The target is a bacterial nuclear transport factor 2 family protein.

Target sequence: MSTVENKKLIQDVFAAWARGDGAAFFNTLADDVRWTVIGSCPVSRTYTSRQQFLEGAAKPLSEKLAGPIQPTVRNVIAEGDSVVVQWDGRATTKAGKPYNNSYCWVMRLENGKVKEGTAYIDTELVSELWRS

Starting antibody Fv, numbered sequentially along each chain: VH: QVQLQQSDAELVKPGASVKISCKASGYTFTTFNMHWAKQKPEQGLEWIGYIDPNIGTTKYNEKFKGKATLTADKSSSTAYMQLNSLTSEDSAVYFCKRDGDDHWGQGTTLTVSS VL: DIQMTQSPASLSVSVGETVTITCRASENIDFYLAWYQQKQGKSPQLLVYAADKLADGVPSRFSGSGSGTQYSLKINSLQSEDFGSYYCQHYVNNVRTFGGGTRLEIK

In silico complex, binder last:
Amino acid sequence: MSTVENKKLIQDVFAAWARGDGAAFFNTLADDVRWTVIGSCPVSRTYTSRQQFLEGAAKPLSEKLAGPIQPTVRNVIAEGDSVVVQWDGRATTKAGKPYNNSYCWVMRLENGKVKEGTAYIDTELVSELWRS
Amino acid sequence: QVQLQQSDAELVKPGASVKISCKASGYTFTTFNMHWAKQKPEQGLEWIGYIDPNIGTTKYNEKFKGKATLTADKSSSTAYMQLNSLTSEDSAVYFCKRDGDDHWGQGTTLTVSS
Amino acid sequence: DIQMTQSPASLSVSVGETVTITCRASENIDFYLAWYQQKQGKSPQLLVYAADKLADGVPSRFSGSGSGTQYSLKINSLQSEDFGSYYCQHYVNNVRTFGGGTRLEIK
């Protein structure tokens, strides 16, 4: 797919997520995606499949939240096969406290699927969820 | 350009089954959930359920469990809704809708008549 | 299940008037609320999502507001193309529950 098509796909994925379809992002991941969460929080590592990422990061995080993260896209930059999204997430923990993180996701696409991704996030906010 | 093309109107007898199709084009079919809704004449919209076409999982409005079955065919980029044991209460326009922006099918009119 | 109660069921108004349509949810839906417009014989079109965010291409005379269980759609300076039906919809837990609708008719 072209750079413009990759950019549009990722924009559509975030629009769907913002309207309650968080599954769209996971369905954009290739089965063998390499997804890295930076830093040293409890979910920081490189996941080497979609299922590994879902079970090791996404599901444990979602279990600490009262509902899905509501994204707001700040900027989308695309070049070659890469799409970069700067975005903010709003959520509430099950205890009723805000969980408002900031993200920069760097993704490389192949045939309409994310093959590699790196999530730059505020890892301290994630670590606080595990300590509470 | 995203398009959802639904199958033609159906006229069927009570007790029969019908399968309505929704063919997707202009995007990667497996990325987004496909929803279905019912609208009777002069009445509001009712959500039926959705299917995740990538993995085949579904979620239904409890009112439509046993009435509707949602499936998807990745190779033809087509979502299907089967309606069983039809009665006059099932006469309606049925829409498919992709998650995201305004991506609705044109509607399929089902008339159940003896 | 969360029920949506939409009011009024119908309105008869003139071009240039300002209208407000309301939706009440049976429990907190935390801004997971959309508004749709449907013209006769057409599929619904999204106006507002997340309670107060306008969909692309929607005129600024439309606005959404509310929180918790109470939400409103406001149409300022109503235009002839605004007549039709309006639906609220919550999407908590990825369901899609519509309100009963409001028919907006020319006076």

Every structure and binding outcome here comes from computational prediction, not measurement.

## Heavy 33 and 100

Heavy Asn33 hydrogen-bonds to target Asp21, and heavy Gly100 bonds through its backbone to target Arg19. Is the heavy N33R/G100I variant predicted to bind more strongly?

No, far more weakly, and it finds no reliable pose. The larger side chains may not fit, though either swap could be responsible. The starting antibody remains the parent sequence.

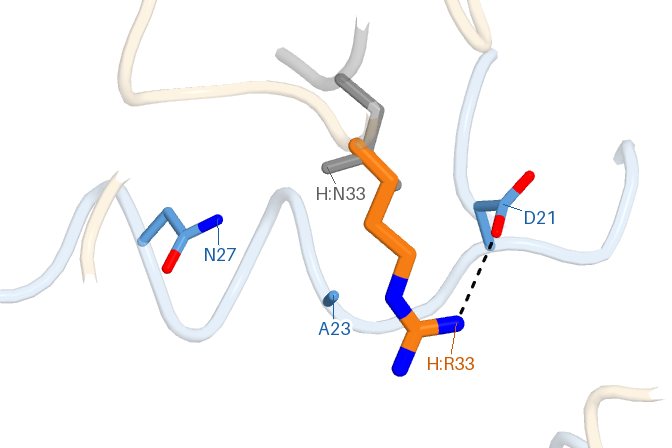
Heavy N33R near target Asp21, Ala23 and Asn27, with the old side chain gray, the new orange and the target blue. The close-ups each come from a single predicted structure, whose polar contacts are dashed; a bond that most other predictions lack is treated as absent in the text.

## Light 55

Light Ala55 makes no lasting contact with the target. Does predicted binding get worse or better with light A55E?

Better, most likely. Glu55 forms a salt bridge with target Arg19, and light Arg96 gains a hydrogen bond to the backbone of target Gly20, although heavy Asn33 loses some contact with target Asp21. Reaching Arg19 probably helps. This variant becomes the parent sequence.

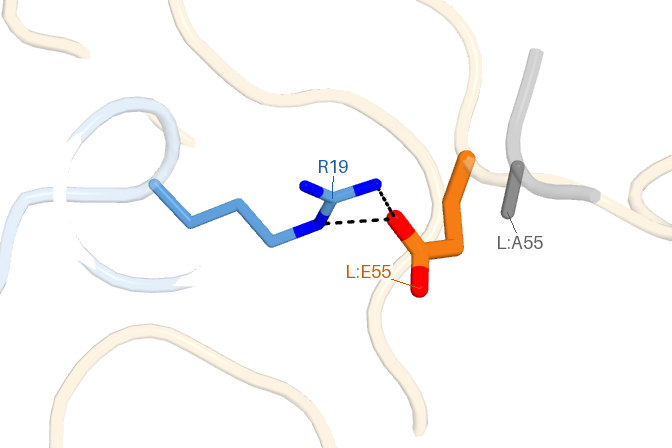
Light A55E near target Arg19.

## Heavy 31, 32 and 52, light 92

Heavy Thr31 rests on target Ala24, heavy Phe32 on Ala16 and Ala24. Thr31's backbone and heavy Asp52 hydrogen-bond to target Asn27, while light Val92 grazes target Ala66. Which way should heavy T31I/F32Y/D52N with light V92F shift affinity?

Downward; predicted affinity drops sharply. Ile31 reaches target Leu9 and Phe92 covers Ala66 and Gly67, while Tyr32 and Asn52 keep the old contacts. However, light Arg96 loses its bond to target Gly20, and light Phe31 leaves target Gln70, which light Tyr32 now touches. The binder may have shifted unfavorably. The swaps are dropped.

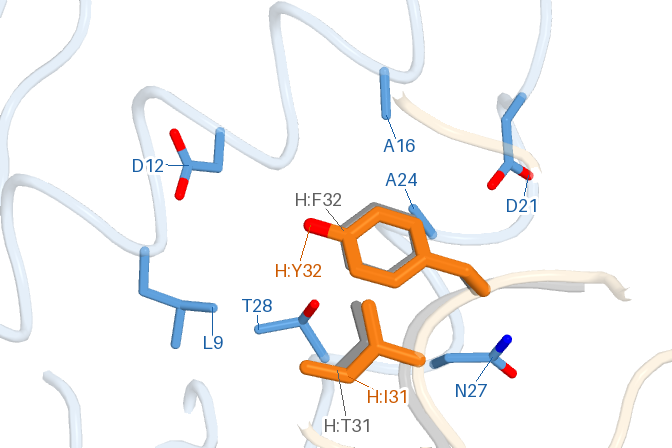
Heavy T31I/F32Y near target Leu9, Ala16, Ala24 and Asn27.

## Heavy 31

Heavy Thr31 again starts against target Ala24 and Asn27. How does heavy T31I alone compare with the parent sequence?

It is predicted to bind more weakly. Ile31 gains target Leu9 but loses the backbone bond to Asn27, and the same light Arg96 and Phe31 contacts disappear. In this setting, reaching Leu9 seems to cost better contacts. The parent sequence stays.

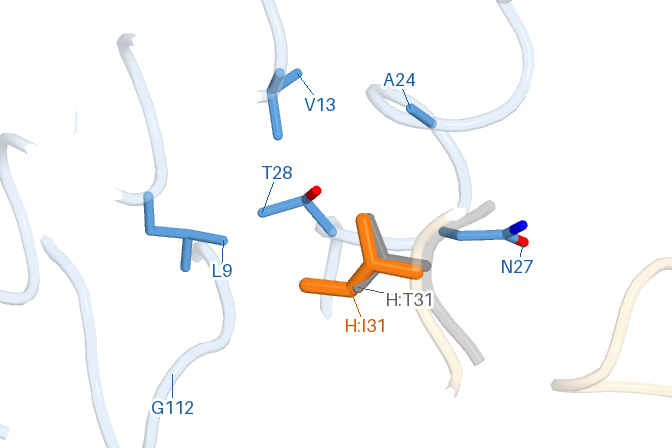
Heavy T31I near target Leu9, Ala24 and Asn27.

## Heavy 31 and 52, light 32 and 92

Light Tyr32 lies against target Gly67 and Pro68, bonding to the Pro68 backbone. Light Val92 brushes target Ala66, and heavy Thr31 and Asp52 hold target Asn27. Does heavy T31I/D52N with light Y32R/V92F weaken predicted binding?

No, it strengthens it. Arg32 and Asn52 preserve the old contacts, and Phe92 covers target Ala66 and Gly67. Ile31 now settles on target Ala24, Asn27 and Thr28 with its backbone bond intact, and light Arg96 keeps its bond. Added packing without those earlier losses may explain the gain, though no single swap can be credited. All four carry forward.

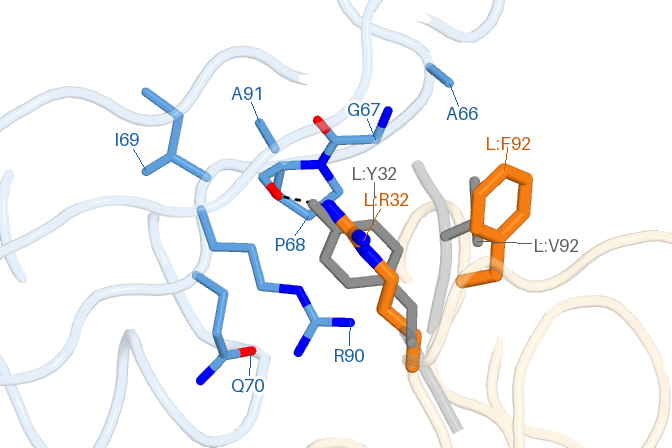
Light Y32R/V92F near target Ala66, Gly67 and Pro68.

## Light 96

Light Arg96 hydrogen-bonds to the backbone of target Gly20. Does light R96N strengthen or weaken the modelled complex?

It weakens it greatly. Asn96 makes no lasting contact, probably being too short to reach the carbonyl, and heavy Ile31 slips toward target Leu9. Arg96 stays.

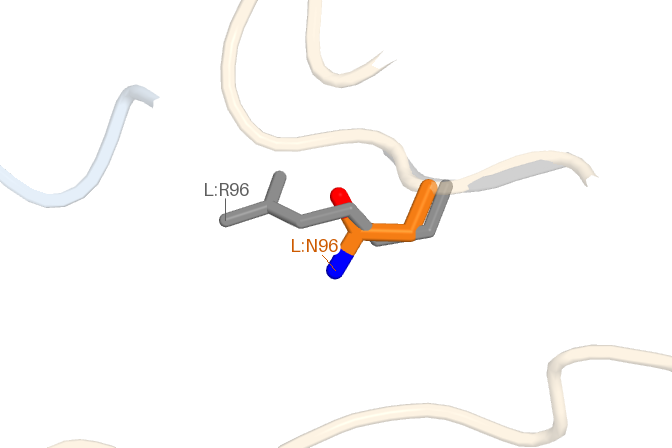
Light R96N, with the earlier binder overlaid on the new pose and no target residue close enough to draw.

## Light 30

Light Asp30 hydrogen-bonds to target Thr92. Is light D30S expected to be a stronger binder?

No, it should bind about as well. Ser30 makes the same bond, so the charge appears unnecessary. The parent sequence keeps Asp30.

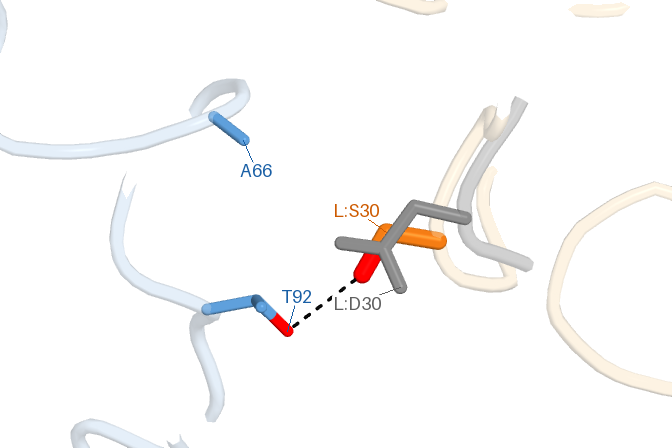
Light D30S near target Ala66 and Thr92.

## Light 55 again

Light Glu55 pairs with target Arg19. Does predicted binding get worse or better with light E55D?

Most likely neither. The shorter Asp55 still forms the salt bridge, perhaps because arginine is long and flexible. Glu55 stays.

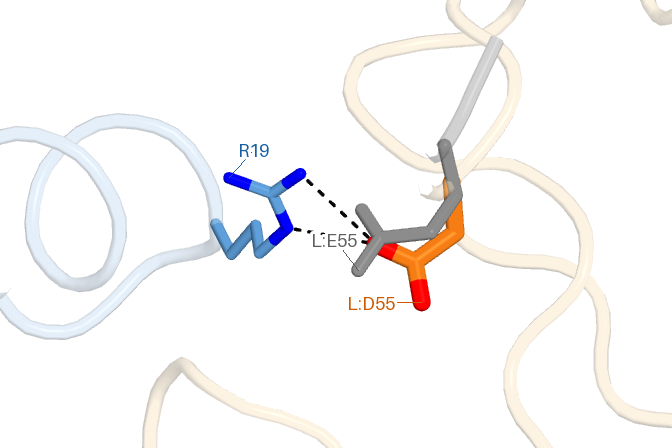
Light E55D near target Arg19.

## Heavy 31 and 99

Heavy Ile31 touches target Ala24, Asn27 and Thr28, and heavy Asp99 sits against the like-charged target Asp21. In which direction does heavy I31T/D99E move affinity?

Neither; predicted affinity is about unchanged. Thr31 keeps Ala24 and the backbone bond to Asn27, though heavy Thr30 and Asn54 lose their bonds to that residue. Glu99 presumably leaves the repulsion unresolved. Neither swap is kept.

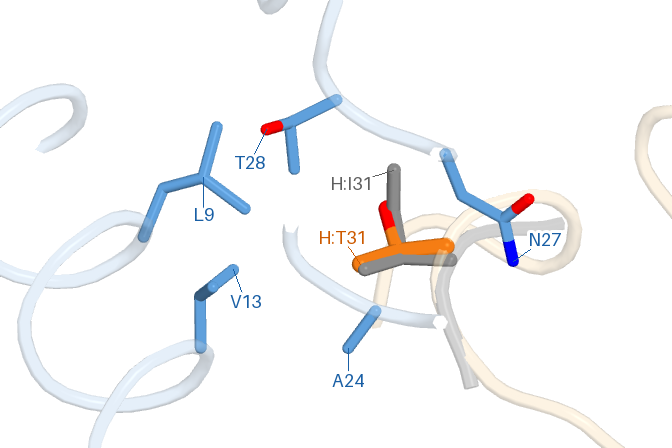
Heavy I31T near target Ala24, Asn27 and Thr28.

## Heavy 101

Heavy Asp101 only skims target Ala15 and Arg19. How does heavy D101S bind compared with the parent sequence?

More tightly, by prediction. Ser101 merely brushes Arg19, so new contacts do not explain it. Asp101 lay near target Asp12 in the starting model, and removing its charge may ease repulsion. Ser101 joins the parent sequence.

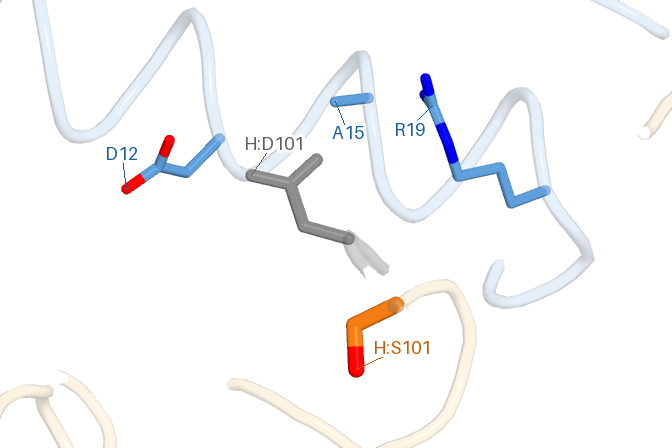
Heavy D101S near target Asp12, Ala15 and Arg19.

## Heavy 32 and 102

Heavy Phe32 lies on target Asp12, Val13, Ala16 and Ala24, while heavy Asp102 has no stable contact. Does heavy F32Y/D102N weaken predicted binding?

No, it strengthens it. Tyr32 keeps the nonpolar contacts but leaves Asp12, Asn102 stays clear of the target, and light Arg32 gains packing on target Gly67. Shedding another negative charge may help, but the two swaps are not separated. Both carry forward.

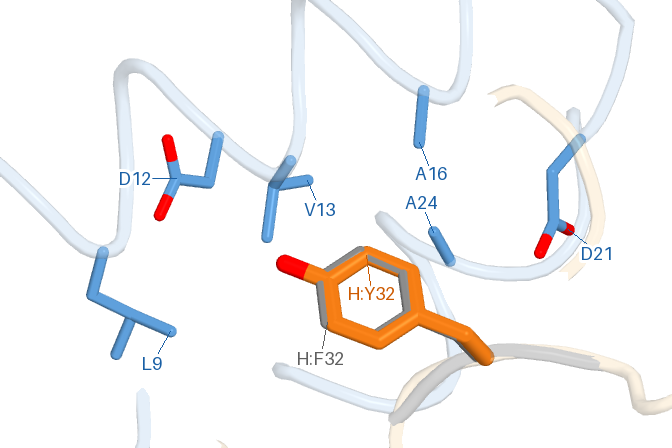
Heavy F32Y near target Asp12, Val13, Ala16 and Ala24.

## Heavy 31, light 55

Heavy Ile31 contacts target Ala24 and Asn27, and light Glu55 forms its salt bridge with target Arg19. Does heavy I31T with light E55L strengthen or weaken the predicted complex?

It does neither. Thr31 retains only the backbone bond to Asn27, and Leu55 packs against Arg19. Since Glu, Asp and Leu all appear to serve, reaching Arg19 may matter more than charge. The parent sequence is unchanged.

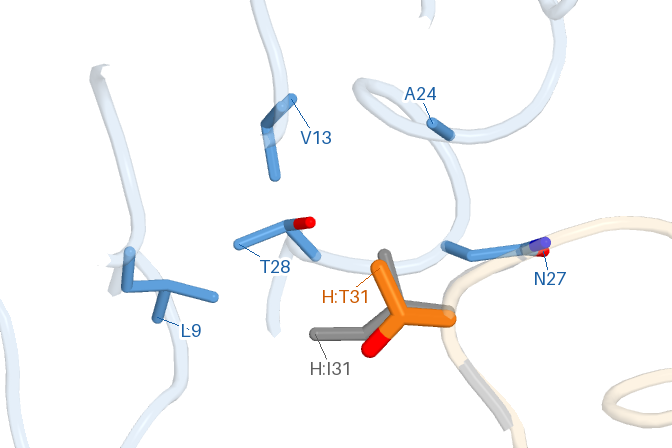
Heavy I31T near target Ala24, Asn27 and Thr28.

## Heavy 101, light 32, 94 and 96

Heavy Ser101 grazes target Arg19, and light Asn94 makes no steady contact. Light Arg32 and Arg96 bond to the target backbone at Pro68 and Gly20. Is heavy S101N with light R32L/N94R/R96V predicted to be a stronger binder?

No, a far weaker one, without a dependable pose. Leucine and valine side chains cannot donate those hydrogen bonds, a plausible cause, though the other swaps may contribute. None is kept.

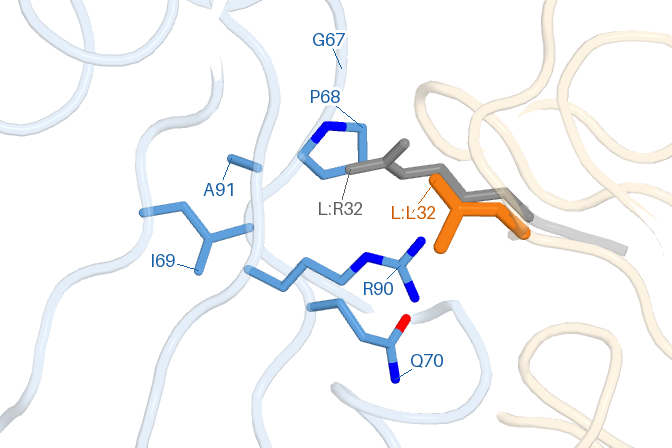
Light R32L overlaid on the earlier pose, near target Gly67, Pro68 and Gln70.

## Light 49 and 92

Light Tyr49, a framework residue, leans on target Ala18 and Arg19, and light Phe92 covers target Ala66 and Gly67. Does predicted binding get worse or better with light Y49L/F92M?

Much worse, most likely. Leu49 loses Ala18, and Met92 only skims its patch. Flat rings probably cover these surfaces better, though the loss cannot be divided between the swaps. Both rings stay.

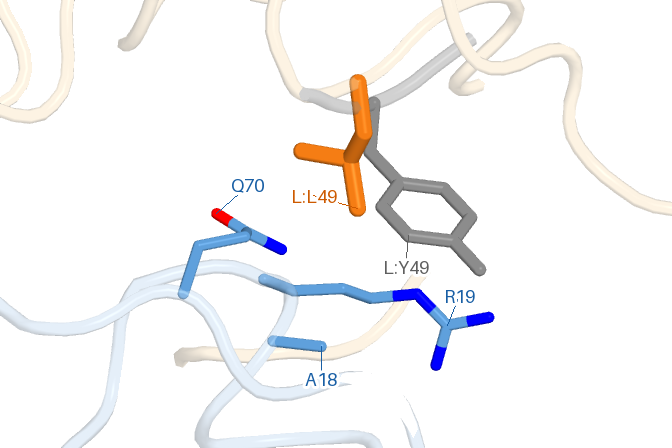
Light Y49L near target Ala18, Arg19 and Gln70.

## Light 32, 49, 92 and 96

Light Arg32 and Phe92 hold the target's Ala66 to Pro68 loop, while light Tyr49 and Arg96 hold Ala18 to Gly20. Which way should light R32P/Y49E/F92W/R96H shift affinity?

Steeply downward in the prediction, with no trustworthy pose. Proline cannot donate a hydrogen bond, histidine may fall short, glutamate lacks a ring and tryptophan may crowd the loop. Any could contribute, and all are dropped.

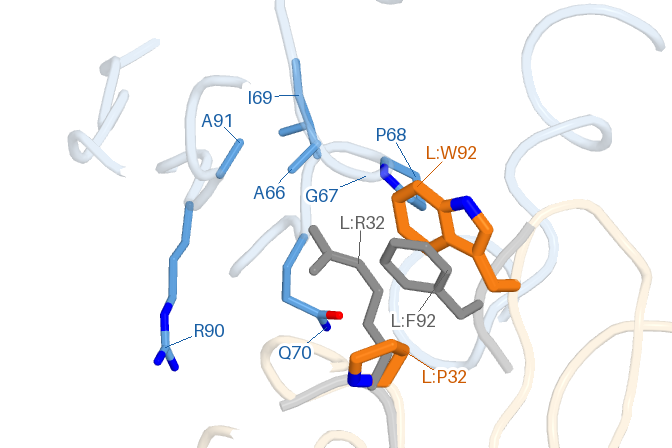
Light R32P/F92W overlaid on the earlier pose, near target Ala66, Gly67 and Pro68.

## What the target favors

The best design carries heavy T31I/F32Y/D52N/D101S/D102N and light Y32R/A55E/V92F. It has a confidently modelled interface and is predicted to bind far better than the starting antibody.

Final sequence: VH: QVQLQQSDAELVKPGASVKISCKASGYTFTIYNMHWAKQKPEQGLEWIGYINPNIGTTKYNEKFKGKATLTADKSSSTAYMQLNSLTSEDSAVYFCKRDGSNHWGQGTTLTVSS VL: DIQMTQSPASLSVSVGETVTITCRASENIDFRLAWYQQKQGKSPQLLVYAADKLEDGVPSRFSGSGSGTQYSLKINSLQSEDFGSYYCQHYFNNVRTFGGGTRLEIK

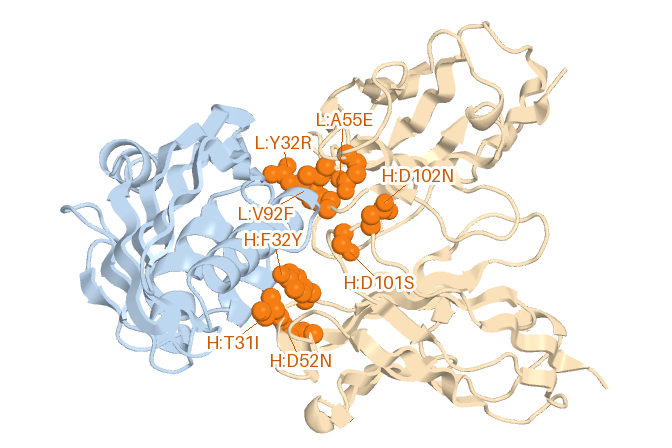
The final complex, with the target pale blue, the binder pale orange and changed side chains as orange spheres.

The predictions favor long hydrogen-bond donors aimed at the target backbone: light Arg96 for Gly20 and light Arg32 for Pro68. Target Arg19 suits an acidic or leucine side chain at light 55. Aromatic rings at light 49, light 92 and heavy 32 cover the target's alanine-rich patches. Polar heavy Asn33, Asn52 and Asn54 serve target Asp21 and Asn27, and light 30 accepts Asp or Ser opposite target Thr92. Heavy 31 takes Thr or Ile, depending on the surrounding sequence.

The models favor neutral residues at heavy 101 and possibly 102. They argue against shortening light Arg96, removing the rings at light 49 and 92 together, or putting bulky residues at both heavy 33 and 100.